The surface that the binder covered on the ArpU-like protein was largely the side of a helix, where aromatic and aliphatic side chains lay exposed beside a glycine. Charged residues bordered this patch, with loops alongside. The binder, an 87-residue miniprotein, laid its first two helices across it.

Target sequence: MRSVAVVTLFPEVDTEKTAKKVKQFLRGDFVRAIRLSGYDLNSLSSPKLSLAPAHGATGNVIERQIIRSLEAKTIVQAVHESIFRCTATSRQILIGIYIEEKPIFQVSRLVQYQHTQFDVMHKRALNEFADRFEYWQGILCVKDPEDLHVYRGNDNE

Starting binder sequence: GERERLDELFKEFMRKLRELVRYLFEDGPDLPEELFERLDDVLFELYQPLKYAYRRGNEEKFEAGYHAFQEYAEEVIEELEEARRRQ

The two are predicted to dock like this:
Amino acid sequence: MRSVAVVTLFPEVDTEKTAKKVKQFLRGDFVRAIRLSGYDLNSLSSPKLSLAPAHGATGNVIERQIIRSLEAKTIVQAVHESIFRCTATSRQILIGIYIEEKPIFQVSRLVQYQHTQFDVMHKRALNEFADRFEYWQGILCVKDPEDLHVYRGNDNE
Amino acid sequence: GERERLDELFKEFMRKLRELVRYLFEDGPDLPEELFERLDDVLFELYQPLKYAYRRGNEEKFEAGYHAFQEYAEEVIEELEEARRRQ
Repeated sequence: MRSVAVVTLFPEVDTEKTAKKVKQFLRGDFVRAIRLSGYDLNSLSSPKLSLAPAHGATGNVIERQIIRSLEAKTIVQAVHESIFRCTATSRQILIGIYIEEKPIFQVSRLVQYQHTQFDVMHKRALNEFADRFEYWQGILCVKDPEDLHVYRGNDNE
Repeated sequence: GERERLDELFKEFMRKLRELVRYLFEDGPDLPEELFERLDDVLFELYQPLKYAYRRGNEEKFEAGYHAFQEYAEEVIEELEEARRRQ
């Protein structure tokens, strides 16, 4: 009885709350990271990232600004890899909504899912992103990696 | 103790995984896109249960998965070297 109760109390992922946390990240911290990184905004929807053209900044860039830019670059790289390594449907949804900022109905039509089916696939895409982002932050050695999963039924949460 | 040993095993796993990903993405041969995507997906699929075993402190599951990862890593390297010879 005790081992069965302990097993059933182990935390599992709350897919609804995880999806909300991923949305918040993609619309908040990720947008800031793009700006700090110097990556070309136009390249975010393609398989290869590219840097924005240099703006003739010379001389007085301080070390802290360089370090923050490098850290932001690594975060953007991890996000980009995470999106592009998702399944094709999840990738199309994530790029369409969060990178290209298309209306939901356009993305829904592109992936050929309507209303409730699209909501299911959108939630799956966000949860797949959370899994892939954990992985890519580890692969690319992101400083202070963020876990976007939200877990159920854990008093320590 | 067991947690310290598991931490060391996970660090070793991540080090080897990063080396293999770097080889796949940077140092290895040019691959057909389909083969590259297949190899990349399998590495991710091997990672997830190991991460779960690590998070839960399950050394026995972790070690079993790690042995499976090591065997598969050797197969990936062999496939990459075979692709290099054909080009």

All structures and binding effects described here were predicted by computation, and none is an experimental finding.

At the start, the binder's first helix set Met14, Leu17, Arg18, Val21 and Phe25 against the target's stretch from Trp136 to Cys141. Its second helix brought Phe44 and Tyr47 to the target's Tyr135, with salt bridges on either side. Each trial altered the best design so far, called the template, and was judged against it.

Following Leu43→Met in the first trial, the target was predicted to be bound about as well as by the template. This second-helix leucine only grazed the target's Tyr135, and the more flexible methionine did no more. One hydrophobic side chain apparently served as well as the other at this margin, and leucine stayed.

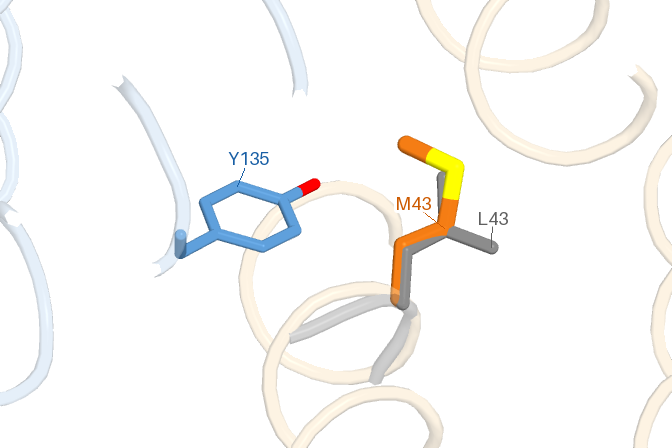
Leu43→Met beside the target's Tyr135, with the old binder laid onto the new pose; the old side chain is gray, the new one orange and the target's residues blue. Only one of the repeated predictions is pictured each time, with dashes for its possible hydrogen bonds; only those that persist from model to model count as bonds in the text.

The next trial introduced Asp40→Asn, and predicted affinity improved. Aspartate, on the second helix, had formed a salt bridge with the target's Arg85, whereas asparagine found no lasting partner. The contacts did not explain the gain, although a neutral amide may be cheaper to withdraw from water than a carboxylate. The mutation entered the template.

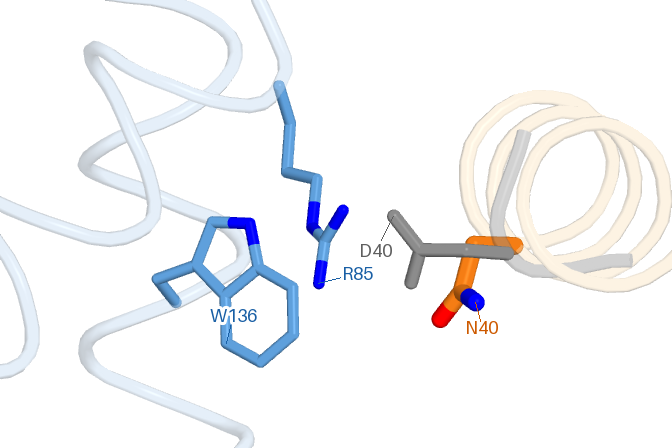
Asp40→Asn with the target's Arg85 and Trp136.

Arg18→Ala was predicted to weaken binding. From the first helix, arginine had hydrogen-bonded to the backbone of the target's Gly138 while lying against Ile139 and Cys141. Alanine kept only the contact with Ile139. The position seemed to need a long side chain with a polar tip, and arginine was retained.

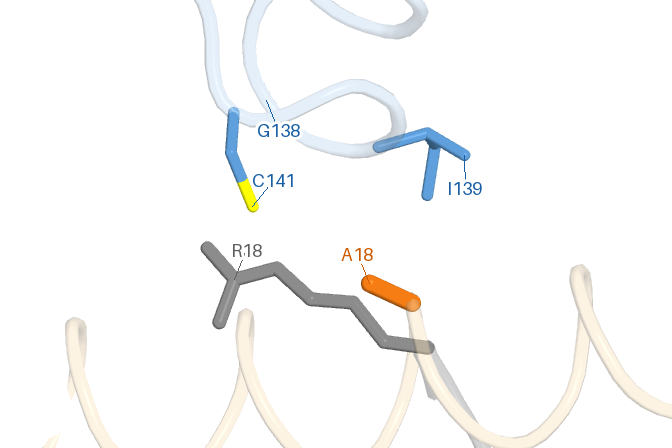
Arg18→Ala with the target's Gly138, Ile139 and Cys141.

After Lys51→Leu, modelled binding was far worse than the template's. Lysine had rested against the target's Glu134, and the variant could not be placed on the target with confidence, so its contacts were unknown. A branched hydrocarbon was plausibly a poor neighbour for an acidic group that had faced a positive charge. The mutation was discarded.

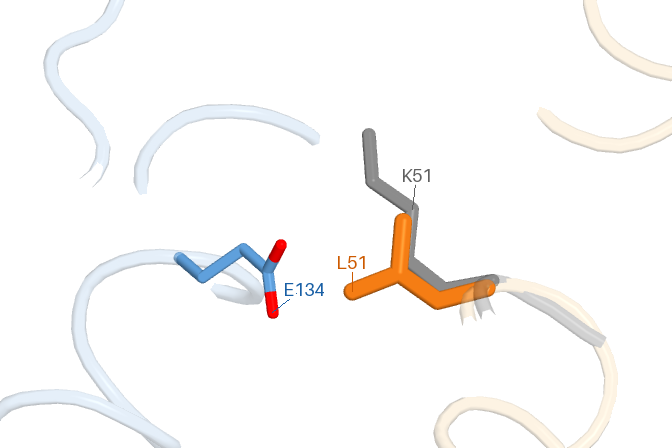
Lys51→Leu near the target's Glu134, with the variant laid onto the earlier design's pose.

One trial combined Arg18→Gln with Glu45→Asp, and computed affinity worsened. Glutamine preserved the hydrogen bond to the target's Gly138 and the contact with Ile139 but, like alanine, no longer reached Cys141. Neither acid at binder position 45 engaged the target persistently. The loss of arginine's reach or charge was a reasonable suspect, though the two mutations could not be separated. Neither was kept.

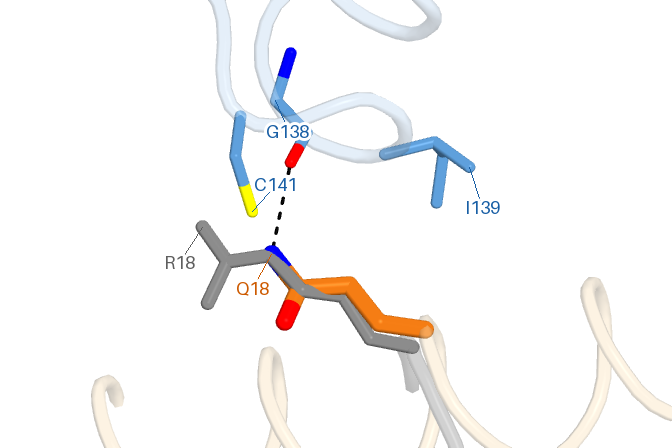
Arg18→Gln with the target's Gly138, Ile139 and Cys141.

Together, Phe44→Tyr and Arg55→Tyr were predicted to weaken binding. Phenylalanine had nestled among the target's Asp131, Arg132 and Tyr135, and tyrosine lost touch with Asp131. Farther along the second helix, Arg55 had made a salt bridge with the target's Glu134 and leaned on Tyr151; its replacement offered only a hydrogen bond to Glu134. The binder's Lys51 also ceased to rest against that glutamate. Either the added hydroxyl at 44 or the missing charge at 55 could have been responsible, and the template stood.

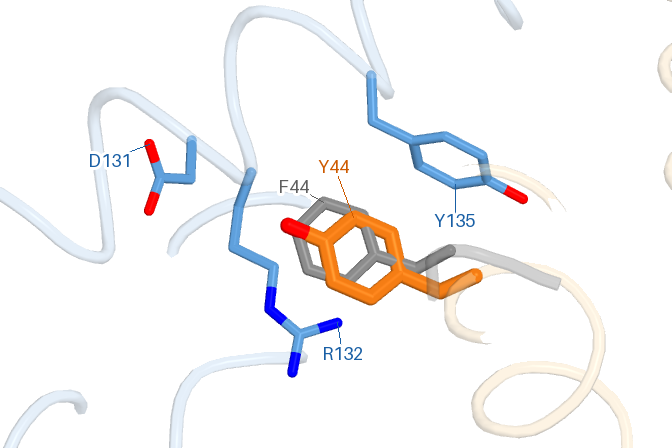
Phe44→Tyr with the target's Asp131, Arg132 and Tyr135.

With Val21→Thr, the target was expected to be bound less well than by the template. Valine, on the first helix, had touched the target's Trp136 and Ile139, while threonine touched only Ile139. The two side chains have nearly the same shape, so the likely cost lay in putting a hydroxyl where a methyl had met a hydrophobic surface. Valine remained.

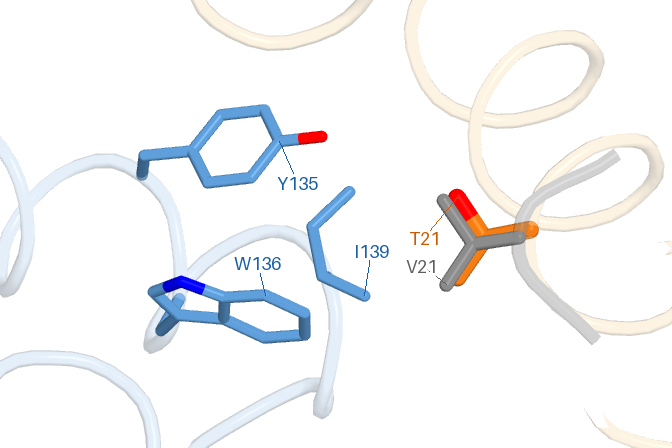
Val21→Thr with the target's Tyr135, Trp136 and Ile139.

A trial of Tyr52→Phe left predicted affinity about the same. Tyrosine had reached from the second helix to Phe10 and Pro11, in a loop near the target's amino terminus. Phenylalanine kept the contact with Phe10 alone, which suggested that the hydroxyl and the contact with Pro11 contributed little. The template retained tyrosine.

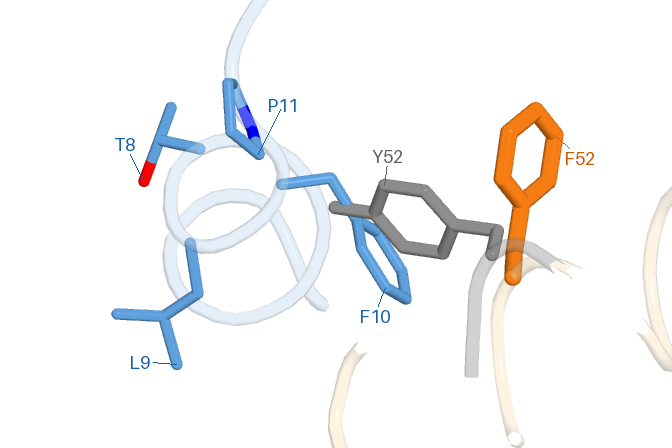
Tyr52→Phe with the target's Thr8, Leu9, Phe10 and Pro11.

Phe44→His was predicted to weaken binding greatly. Histidine touched the same target residues as phenylalanine, Asp131, Arg132 and Tyr135, and even added hydrogen bonds to Arg132 and the backbone of Asp131. Those bonds evidently did not compensate for a smaller, more polar ring, perhaps because they merely replaced bonds to water. The mutation was dropped.

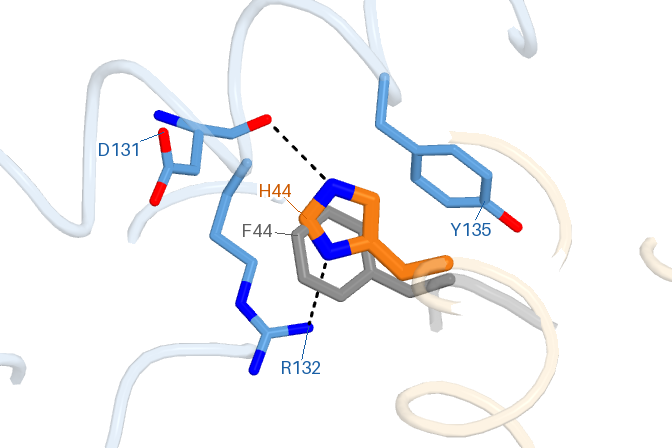
Phe44→His with the target's Asp131, Arg132 and Tyr135.

Following Glu45→Lys, the target was predicted to be bound better than by the template. Neither side chain at this second-helix position held a persistent contact with the target, so direct contacts offered no explanation. The charge reversal might have acted through longer-range electrostatics or within the binder itself. Lys45 joined Asn40 in the template.

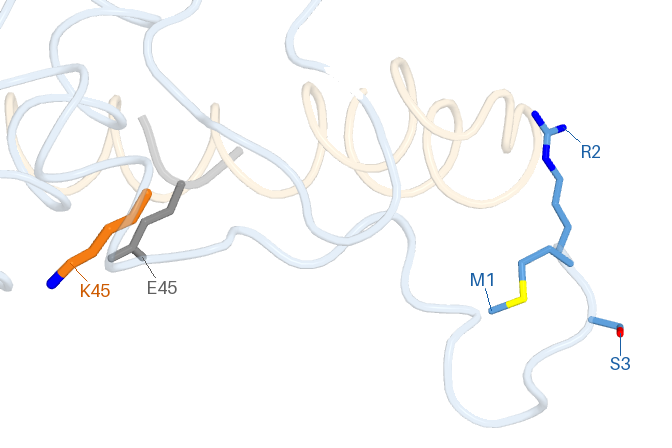
Glu45→Lys with the target's Met1, Arg2 and Ser3.

Val21→Thr was tried again on this new template, and computed affinity fell sharply. This time threonine kept valine's contacts with both Trp136 and Ile139 of the target, while the binder's Arg55 no longer lay against the target's Tyr151. Separation from Trp136 therefore could not account for both threonine results, whereas a polar group in a hydrophobic setting could. Valine again stayed.

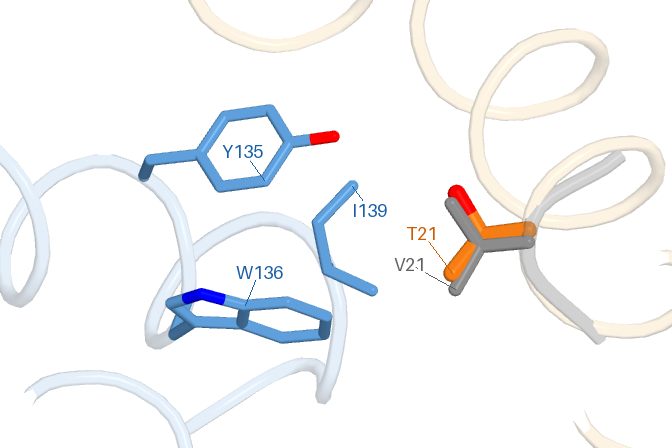
Val21→Thr with the target's Tyr135, Trp136 and Ile139.

The pair Phe25→His and Tyr47→Phe was predicted to strengthen binding. On the first helix, Phe25 had lain against the target's Arg85 and Trp136, but histidine only brushed Arg85. On the second, Phe47 kept tyrosine's contact with the target's Tyr135 and added one with Glu134.

Other binder residues responded. Leu17 now touched the target's Tyr135, Asn40 hydrogen-bonded to it, and Glu33 formed a salt bridge with Arg85, while Arg55 lost a hydrogen bond to Tyr151. The binder may have settled more closely around Tyr135, but neither mutation could be credited alone. Both were carried forward.

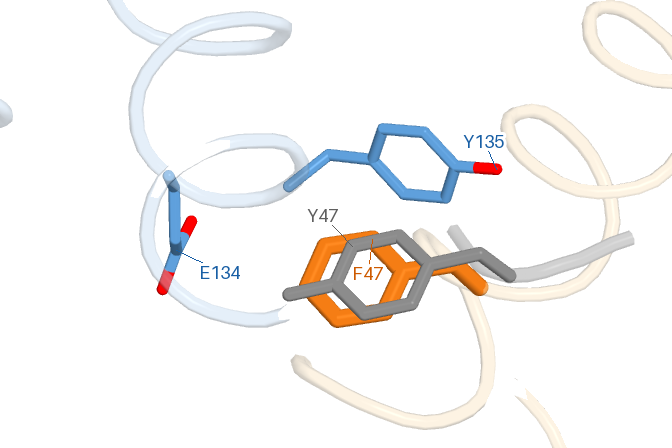
Tyr47→Phe with the target's Glu134 and Tyr135.

With Phe44→His and Tyr52→Gly together, the target was expected to be bound far less well than by the template. Histidine made the same contacts and hydrogen bonds as before. Glycine gave up tyrosine's contacts with the target's Phe10, Glu12 and Val13, and may also have loosened the helix. Elsewhere, the binder's Leu17, Asn40 and Gln48 lost their packing against the target's Tyr135, Trp136 and Phe10, respectively. Since histidine alone had already brought a large predicted loss, glycine's share was uncertain. Both were set aside.

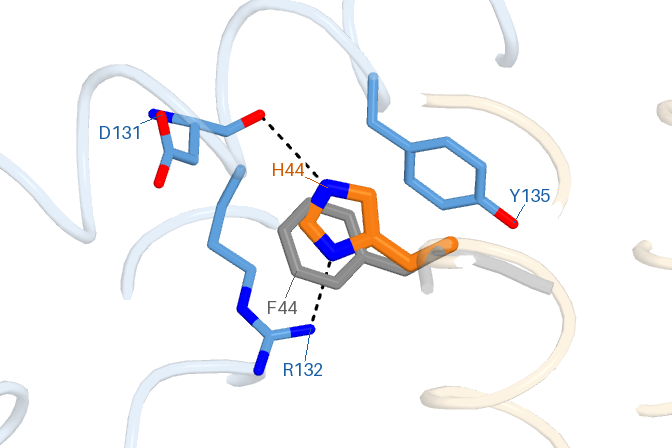
Phe44→His with the target's Asp131, Arg132 and Tyr135.

Another trial made Phe44→Met, and predicted affinity worsened greatly. Methionine touched the target's Arg132 and Tyr135 but not Asp131. The binder's Glu37 lost its salt bridge to Arg85, and Asn40 and Lys51 lost their packing against Trp136 and Glu134. New contacts from the binder's Tyr52 to Pro11, and from Arg55 to Asp147 and Tyr151, did not make up the difference. Taken with the histidine result, this suggested that the site needed a ring that was both flat and nonpolar. Phenylalanine was kept.

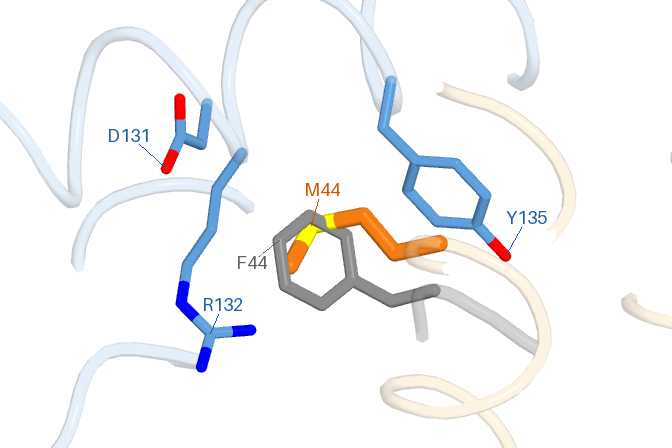
Phe44→Met with the target's Asp131, Arg132 and Tyr135.

Phe47→Leu was predicted to weaken binding severely. Phenylalanine had lain across the target's Glu134 and Tyr135, and the leucine variant yielded no reliable bound arrangement. Because tyrosine and phenylalanine had both been accommodated here, the broad aromatic face was probably what leucine lacked. The template was unchanged.

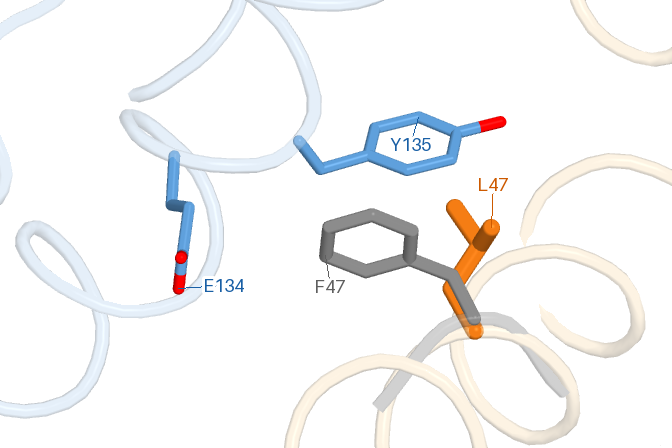
Phe47→Leu near the target's Glu134 and Tyr135, with the variant laid onto the earlier design's pose.

The best design overall carried Phe25→His, Asp40→Asn, Glu45→Lys and Tyr47→Phe. It was predicted to bind far better than the starting design, and its interface was modelled with confidence.

Final binder sequence: GERERLDELFKEFMRKLRELVRYLHEDGPDLPEELFERLNDVLFKLFQPLKYAYRRGNEEKFEAGYHAFQEYAEEVIEELEEARRRQ

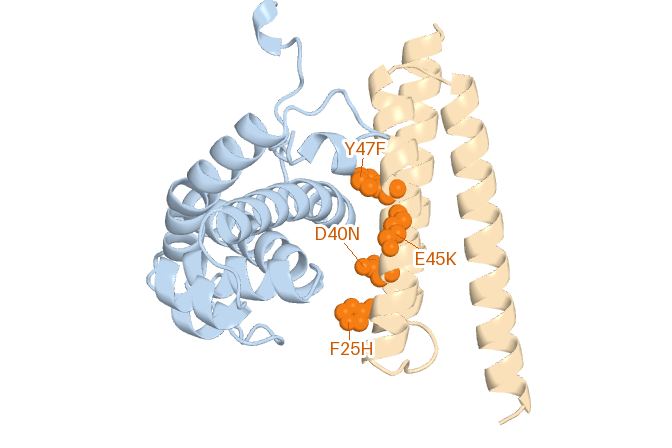
The whole final complex, with the target pale blue, the binder pale orange and the side chains that differ from the start as orange spheres.

What the predictions favored against this target was an aromatic core around its Tyr135, supplied by phenylalanine at binder position 44 and an aromatic ring at 47. Beside that core, they favored a nonpolar valine at 21 against the target's Ile139, and arginine at 18 to reach the Gly138 backbone and Cys141. Lysine was preferred at 51, where it finally formed salt bridges with the target's Glu134 and Asp147. Neutral asparagine at 40 and lysine at 45 each did better than the original acid, for reasons that remained uncertain, while His25 was supported only in company with Phe47. Position 43 tolerated methionine, and 52 accepted phenylalanine as well as tyrosine.

The changes to avoid, by the same predictions, were a polar ring or flexible chain at 44, leucine at 47 or 51, a hydroxyl at 21 and a shortened side chain at 18. At the core of this interface, added hydrogen bonds appeared to be no substitute for a well-fitted nonpolar ring.